# Designing a nanobody against a DUF4258 domain-containing protein from Clostridia

Target sequence: MKLRFTAHAEKQLIERKLDKKLVGETVCNPERIIPQGQDVLIYQKVYKETGKEYLLRVAVKLSGDSHVVLTAYKTSKIKKYGGDKS

Starting nanobody, numbered sequentially along the chain: QVQLVESGGGLVQTGDSLRLSCAASGRTLGLLTMGWFRQAPGKERELVAAINVRSGSTYYADFAKGRFTISRDNAKNMLYLRMSSLKPEDTAVYYCAASTYNVRTLKARDVDYWGQGTQVTVSS

Backbone model:
Amino acid sequence: MKLRFTAHAEKQLIERKLDKKLVGETVCNPERIIPQGQDVLIYQKVYKETGKEYLLRVAVKLSGDSHVVLTAYKTSKIKKYGGDKS
Amino acid sequence: QVQLVESGGGLVQTGDSLRLSCAASGRTLGLLTMGWFRQAPGKERELVAAINVRSGSTYYADFAKGRFTISRDNAKNMLYLRMSSLKPEDTAVYYCAASTYNVRTLKARDVDYWGQGTQVTVSS
């Protein structure tokens, strides 16, 4: 698997203070993948930060053998996206 | 968006072998766990076996260990269950199941897609 980030995604990770290493981990070892629209997949995984849980959601487009990260965000609304199952 | 179609069920005798197949079609790229469930009359649907789509790791219910084998052909999007040493208590409708969750043991509540089921009847 080859992991790439769009310029937009790179900027968003900085603005949102998202750890690029954790985004990569989520794409490589997701807890859930949810199809979104035409050609986008949402890779997601729960992480802990200072005793609190959050769901990291990563929008990915598959391009050949590459996983192209389009955007990422974290949310405390874990149940909304089915993130509390394991 | 994902369709699962089982085949290979039927009437067999105690001690026989049978191979079930499940063809998956549609948007299968988000599937992380697949498995087989069975349901006997008057009983709850129960897990038989599960397989992790990416790693190939398998899980078997106690009653299936040593007798049943789950496998997957990634290129064909096919899931299989080879059943040997069949017993009358294996009589049930067998369901192909697929989940967008990465789990070791597949629970019915985590299943996103079910097949229509295929009947297996084992006579004594």
């Amino acid at each position: 698997m080859k992991l790439r980030f769009t310029a937009h995604a790179e900027k968003q990770l900085i603005e949102r203070k998202l750890d690029k290493k954790l985004v990569g981990e989520t794409v490589c070892n997701p807890e859930r993948i949810i199809p979104q629209g035409q050609d986008v997949l949402i890779y997601q995984k729960v992480y802990k930060e200072t005793g609190k849980e959050y769901l990291l959601r990563v929008a990915v487009k598959l391009s050949g053998d590459s996983h192209v990260v389009l955007t990422a965000y974290k949310t405390s609304k874990i149940k909304k996206y089915g993130g509390d199952k394991s | 968006q994902v369709q699962l179609v089982e085949s290979g069920g039927g009437l067999v005798q105690t001690g026989d072998s049978l191979r079930l197949s499940c063809a998956a079609s549609g948007r299968t790229l988000g599937l992380l766990t697949m498995g087989w469930f069975r349901q006997a009359p008057g009983k709850e649907r129960e897990l038989v076996a599960a397989i992790n789509v990416r790693s190939g790791s398998t899980y078997y219910a106690d009653f299936a260990k040593g007798r049943f084998t789950i496998s997957r052909d990634n290129a064909k999007n096919m899931l299989y269950l080879r059943m040997s040493s069949l017993k009358p208590e294996d009589t049930a409708v067998y369901y192909c199941a697929a989940s967008t969750y990465n789990v070791r043991t597949l629970k019915a509540r985590d299943v996103d897609y079910w097949g229509q089921g295929t009947q297996v009847t084992v006579s004594s």

All structures and binding changes described here are computed predictions, not laboratory measurements.

## CDR1 and CDR3 along the target's E31–I33 strand

Q: In the starting design, the first template, binder G30 in CDR1 only grazes target I33. What does the swap G30I do?

A: Predicted binding is improved, and this design becomes the template. The isoleucine rests against target I33, P35 and L41, probably covering a hydrophobic patch that glycine leaves open.

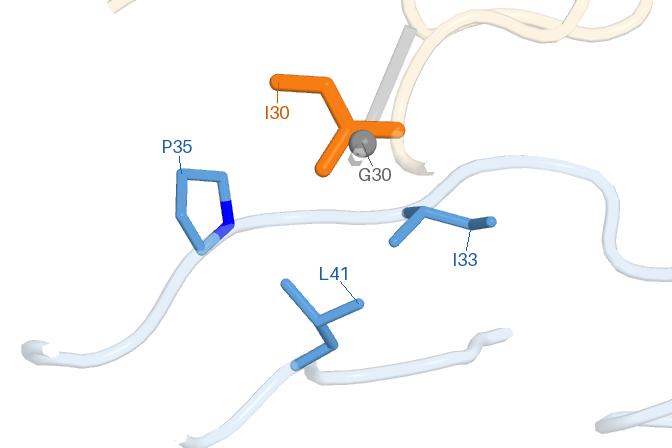
G30I beside target I33, P35 and L41, with the old residue in gray, the new side chain in orange and target residues in blue. In every panel, a dashed line is a polar contact in that particular model; some don't hold up in repeat predictions, and the text doesn't count them.

Q: Binder L32 in CDR1 lies against target P30, R32 and I33. Binder T100 in CDR3 hydrogen-bonds to target R32 and, backbone to backbone, to I33. What happens with L32V and T100W together?

A: Predicted binding is greatly reduced, so the template stays. The nanobody can no longer be placed reliably on the target. Valine may be too short or tryptophan too bulky, but this round cannot separate them.

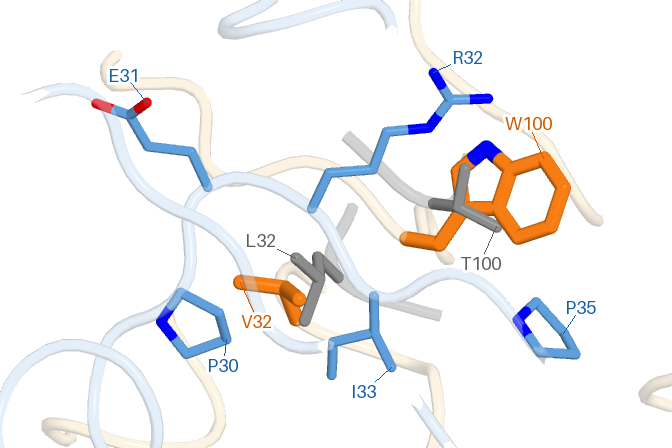
L32V and T100W with target P30, E31, R32, I33 and P35.

Q: Binder Y101 hydrogen-bonds to target R32 and leans on R32, G82 and K85, while its CDR3 neighbours T105 and K107 make no lasting contact. How do Y101R, T105V and K107S fare?

A: They leave predicted binding essentially unchanged, and none is kept. Binder R101 still meets target R32, despite their like charges, and bonds to the G82 backbone. Binder L29, T100 and N102 lose some contact. Arginine's long side chain may stand in for the ring.

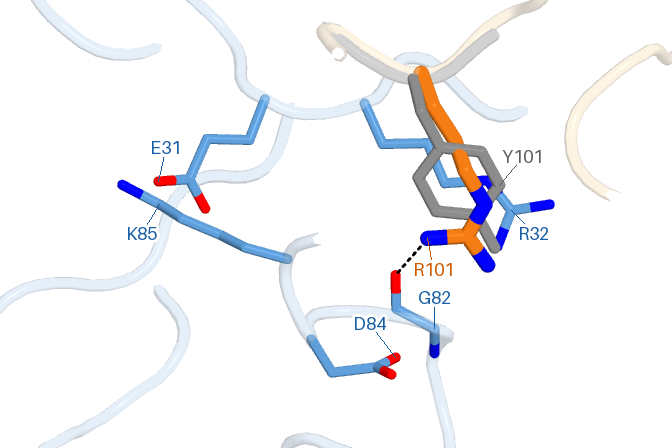
Y101R among target R32, G82 and K85.

Q: What if binder L32, which covers target P30, R32 and I33, is changed alone by L32D?

A: Predicted binding is sharply reduced, and the swap is dropped. No trustworthy bound arrangement emerges. A likely reason is that a short, charged side chain is costly to bury against proline and isoleucine.

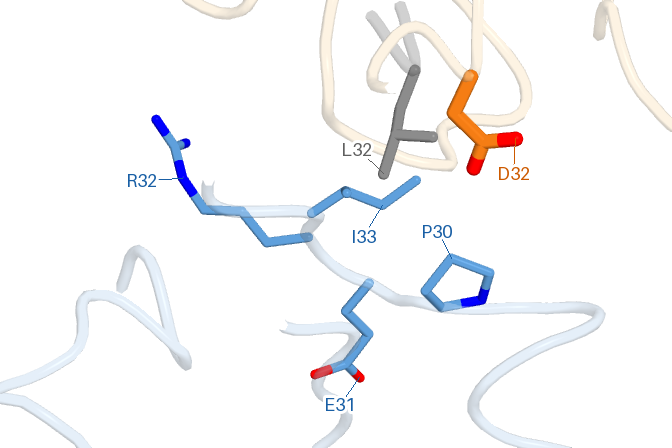
L32D with target P30 through I33.

Q: Binder V103 in CDR3 just brushes target K85. What follows from V103P?

A: The round ends with predicted binding greatly reduced, so valine stays. Proline makes no lasting target contact, and binder L29, T100 and Y101 lose contacts with target L41, R32 and G82, respectively. Valine's faint contact hardly explains so large a change, and proline may instead distort the loop.

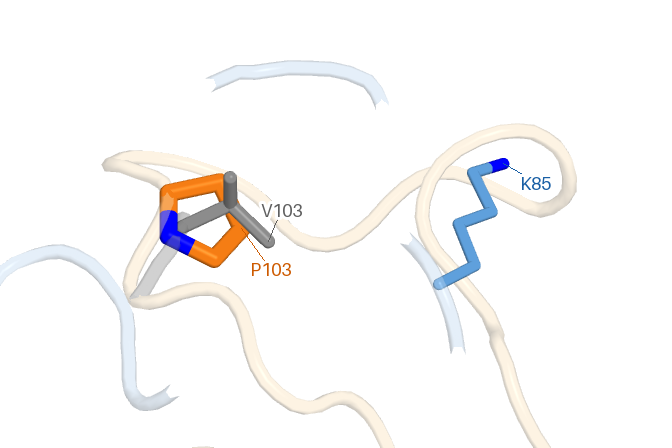
V103P near target K85.

Q: Binder T100 hydrogen-bonds to target R32 and pairs its backbone with that of I33. How does T100P compare?

A: Predicted binding is strongly reduced, and the template keeps threonine. The backbone bond to target I33 survives, but the bond to R32 goes, and binder Y101 no longer rests on target G82. Proline's rigid ring may fit poorly where CDR3 runs along the strand.

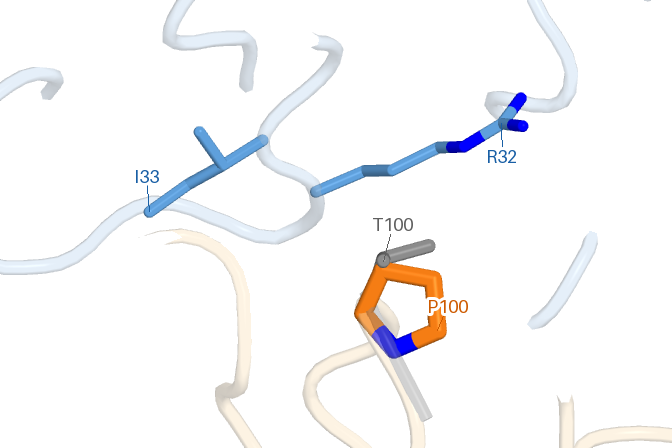
T100P beside target R32 and I33.

Q: Binder L32 sits against target P30, R32 and I33. What does swapping in its isomer, L32I, do?

A: It reduces predicted binding and is not kept. Isoleucine reaches the same residues, but binder L29 and I30 lose target L41, and binder Y101 stops resting on target G82. Branching closer to the backbone may shift how the loops sit.

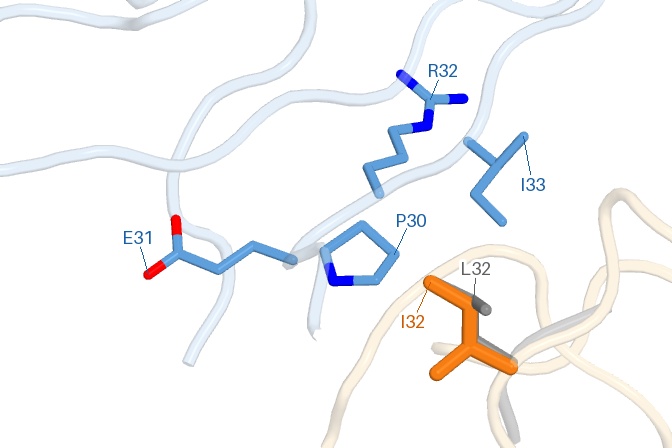
L32I against target P30 through I33.

Q: Binder N102 in CDR3 hydrogen-bonds to the backbone of target P30, and both touches E31 and pairs backbones with it. What is the effect of N102R?

A: Predicted binding is improved, and R102 joins the template. Arginine keeps those contacts and comes near the like-charged target K45, while binder T100 loses its bond to target R32. The contacts do not explain the gain, though attraction to the acidic target E31 is plausible.

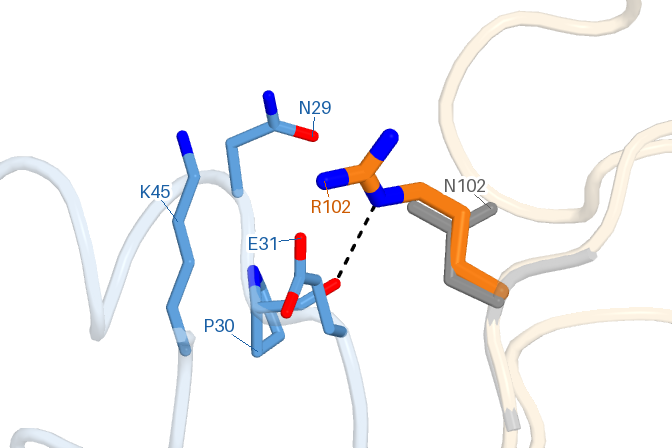
N102R with target N29, P30, E31 and K45.

Q: With R102 in the template, binder L32 touches target P30, E31, R32 and I33. How does L32I fare in this setting?

A: Again predicted binding is reduced, and leucine stays. Isoleucine misses target E31, and binder R102 moves its hydrogen bond from the backbone of target P30 to that of N29. The same outcome on different templates suggests that shape matters here as well as hydrophobicity.

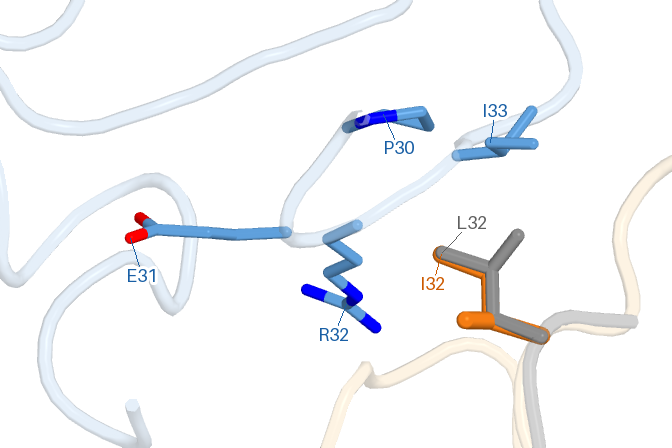
L32I alongside target P30, E31, R32 and I33.

Q: Binder T100 now holds the target through its backbone bond to I33. What does T100L bring?

A: Predicted binding is greatly reduced, and the swap is discarded. Leucine only skims target E31, R32, I33 and P35, and the backbone bond is gone. Binder I30 loses target P35, and binder R102 trades target P30 for N29. A larger side chain probably pries the paired backbones apart.

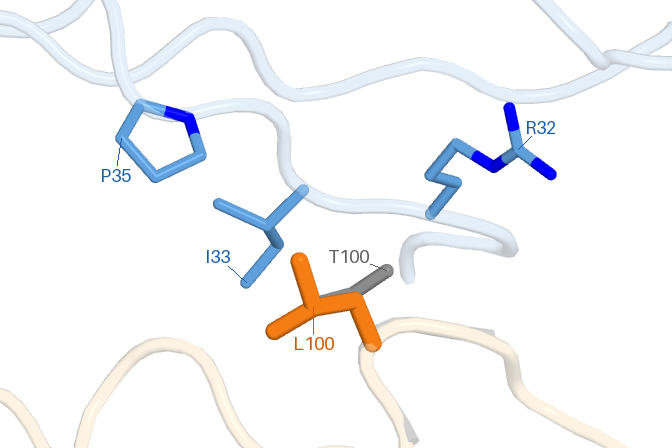
T100L near target R32, I33 and P35.

Q: Binder R102 bonds to the backbones of target P30 and E31, lies along E31 and sits near K45. What happens when R102E reverses its charge?

A: The reversal reduces predicted binding, so arginine remains. Glutamate keeps the contacts with target E31 but loses the bond to P30. That loss, and an acid placed beside E31, may outweigh any relief of repulsion from K45.

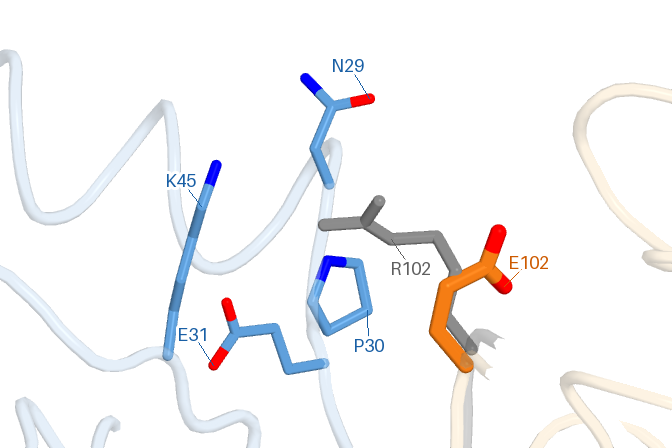
R102E with target N29, P30, E31 and K45.

Q: Binder Y101 rests on target R32, G82 and K85, hydrogen-bonding to R32 and the G82 backbone. What does Y101R do by itself?

A: Predicted binding is about the same, and the template retains tyrosine. Arginine still touches target R32 and G82 and bonds to the G82 backbone, but gives up K85 and the bond to R32. Spanning R32 and G82 may matter more here than charge.

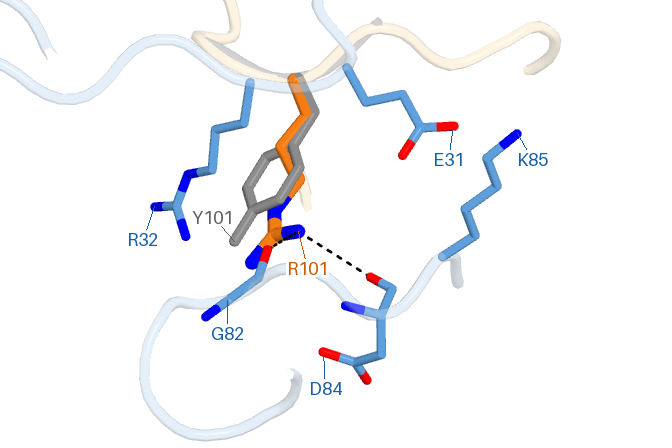
Y101R shown with target R32, G82 and K85.

## CDR1 and the edges of the interface

Q: In CDR1, binder R27 hydrogen-bonds to the backbone of target G37 and Q38, and binder L29 contacts target L41 and L62. What comes of R27L with L29I?

A: Together they improve predicted binding, and both enter the template. L27 lightly touches target P35, L41 and L62, while I29 settles against L62. A more hydrophobic loop may suit this nonpolar surface, but the contacts show no clear gain, and neither swap can be credited alone.

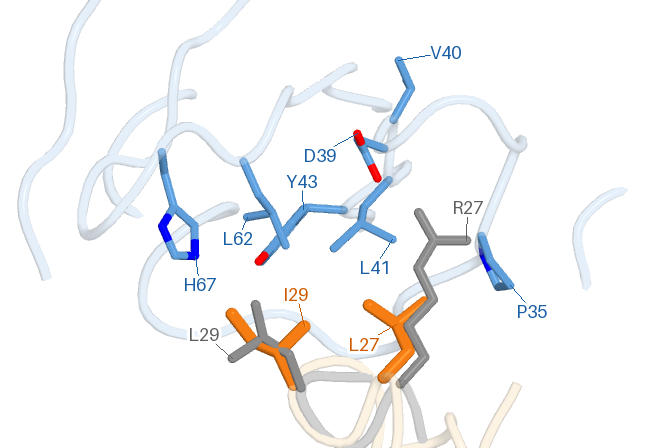
R27L and L29I near target P35, L41 and L62.

Q: Binder K107 in CDR3 has no consistent contact with the target. What does K107S do alone?

A: Predicted binding is effectively unchanged, and the swap is not adopted in this round. Serine also stays clear of the target, which probably explains the lack of effect.

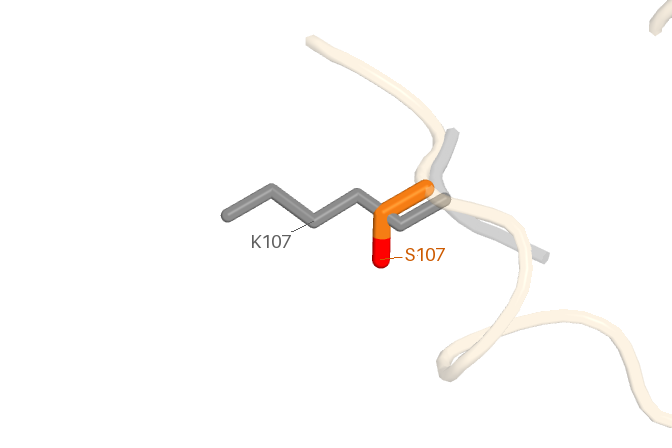
K107S, with no target residue close enough to draw.

Q: Binder L32 lies across target P30, E31, R32 and I33. How does the similarly sized but polar L32N perform?

A: Predicted binding is sharply reduced, leaving the template as it is. Asparagine bonds to the backbone of target P30 and E31, and new bonds appear in CDR3. However, binder R54 loses its bonds to target V27 and C28, and binder T100 its backbone pairing with target I33. New hydrogen bonds apparently cannot replace leucine's nonpolar fit.

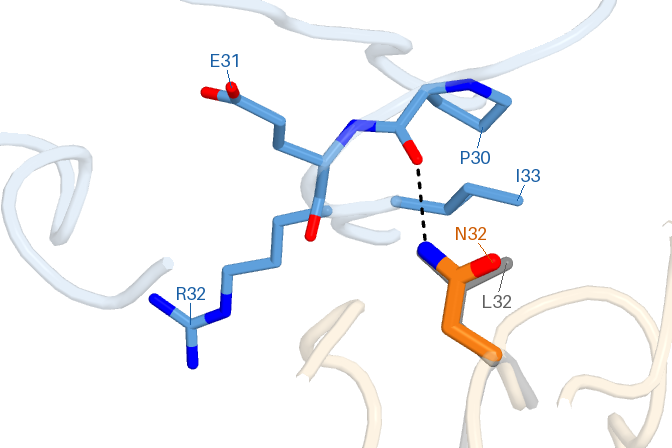
L32N beside target P30 through I33.

## CDR2, CDR3 and the target's helix and tail

Q: Binder D110 in CDR3 forms a salt bridge with target K85, while binder N52 in CDR2 and K107 make no lasting contact. What do N52S, K107S and D110V do together?

A: Predicted binding is improved, and all three are carried forward. V110 lies against target K85, and neither serine engages the target. Binder Q1 now meets target P35, and binder R102 adds a bond to the target N29 backbone. Valine may suit the hydrocarbon stretch of the lysine. K107S alone makes little difference, but N52S and D110V cannot be told apart.

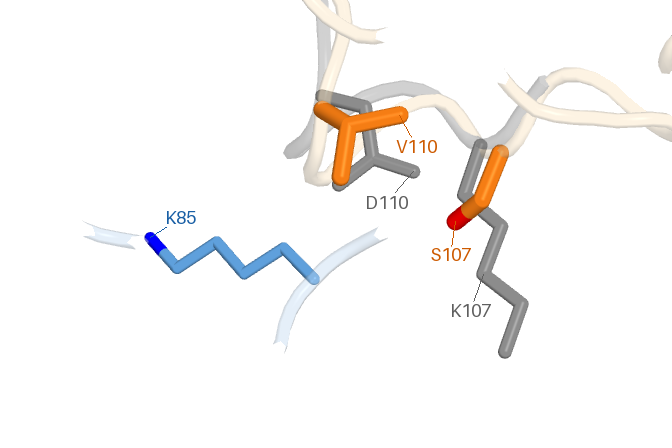
D110V and K107S with target K85.

Q: Binder Y101 hydrogen-bonds to target R32 and contacts R32, G82 and K85. What is the result of Y101I?

A: With isoleucine, predicted binding is reduced, so tyrosine stays. I101 reaches only target R32. Binder R102 gains a salt bridge to target E31 but loses its bond to N29, and binder Q1 leaves target P35. Unlike tyrosine and arginine, isoleucine seems too short to reach the target's tail at G82.

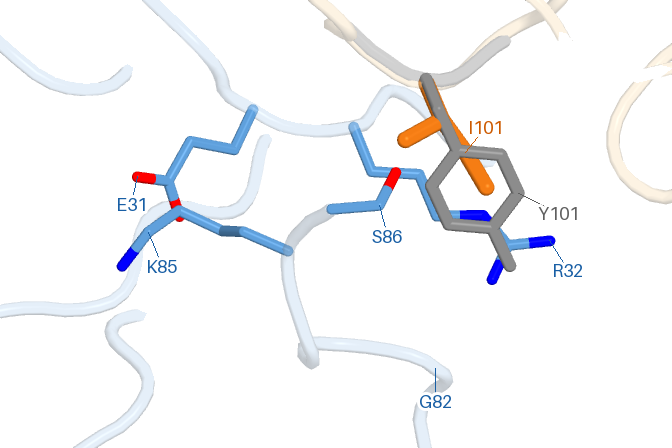
Y101I among target R32, G82 and K85.

Q: Binder R54 in CDR2 hydrogen-bonds to the backbone of V27 and C28 in a target helix and rests on target P30. What does R54W do?

A: Predicted binding is reduced, and the template keeps arginine. Tryptophan lies against target C28 and P30 without those hydrogen bonds, and binder R102 loses its bond to P30. Arginine's flexible, positive tip probably suits the carbonyls at the helix end better than a rigid ring does.

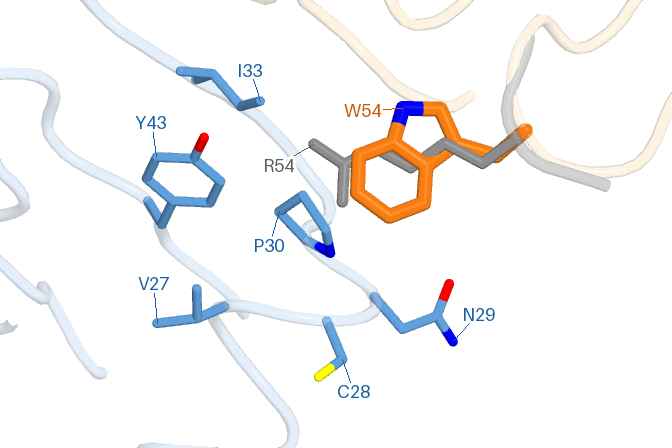
R54W near target V27, C28 and P30.

## The whole interface

The best design overall carries R27L, L29I, G30I, N52S, N102R, K107S and D110V, and its predicted binding is greatly improved over the start, with a confidently modelled interface.

Its sequence: QVQLVESGGGLVQTGDSLRLSCAASGLTIILLTMGWFRQAPGKERELVAAISVRSGSTYYADFAKGRFTISRDNAKNMLYLRMSSLKPEDTAVYYCAASTYRVRTLSARVVDYWGQGTQVTVSS

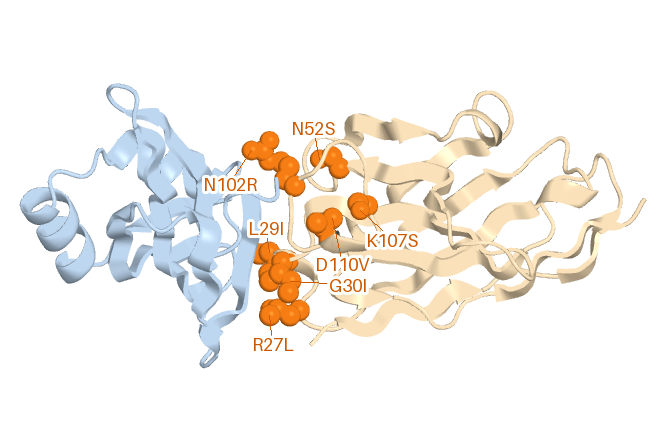
The whole final complex, with the target in pale blue, the binder in pale orange and side chains that differ from the start as orange spheres.

## What this target wants from a binder

The predictions favor a binder whose CDR3 pairs its backbone with the target's E31–I33 strand, through positions 100 and 102. Small threonine does best among the residues tried at 100, and arginine outperforms asparagine and glutamate at 102. Between them, position 101 appears to need the reach of tyrosine or arginine to span target R32 and G82.

In CDR1, they favor leucine specifically at 32 and a hydrophobic side chain at 30 to cover target I33, P35 and L41. In CDR2, they favor arginine at 54, bonding to the target's helix backbone. Nonpolar side chains at binder 27, 29 and 110 also look suitable, though the evidence comes only from combined swaps. Position 107 accepts lysine or serine.

The predictions argue against polar, charged or beta-branched residues at binder 32, bulk at 100, proline at 100 or 103, a short branched side chain at 101, an acid at 102 and tryptophan at 54.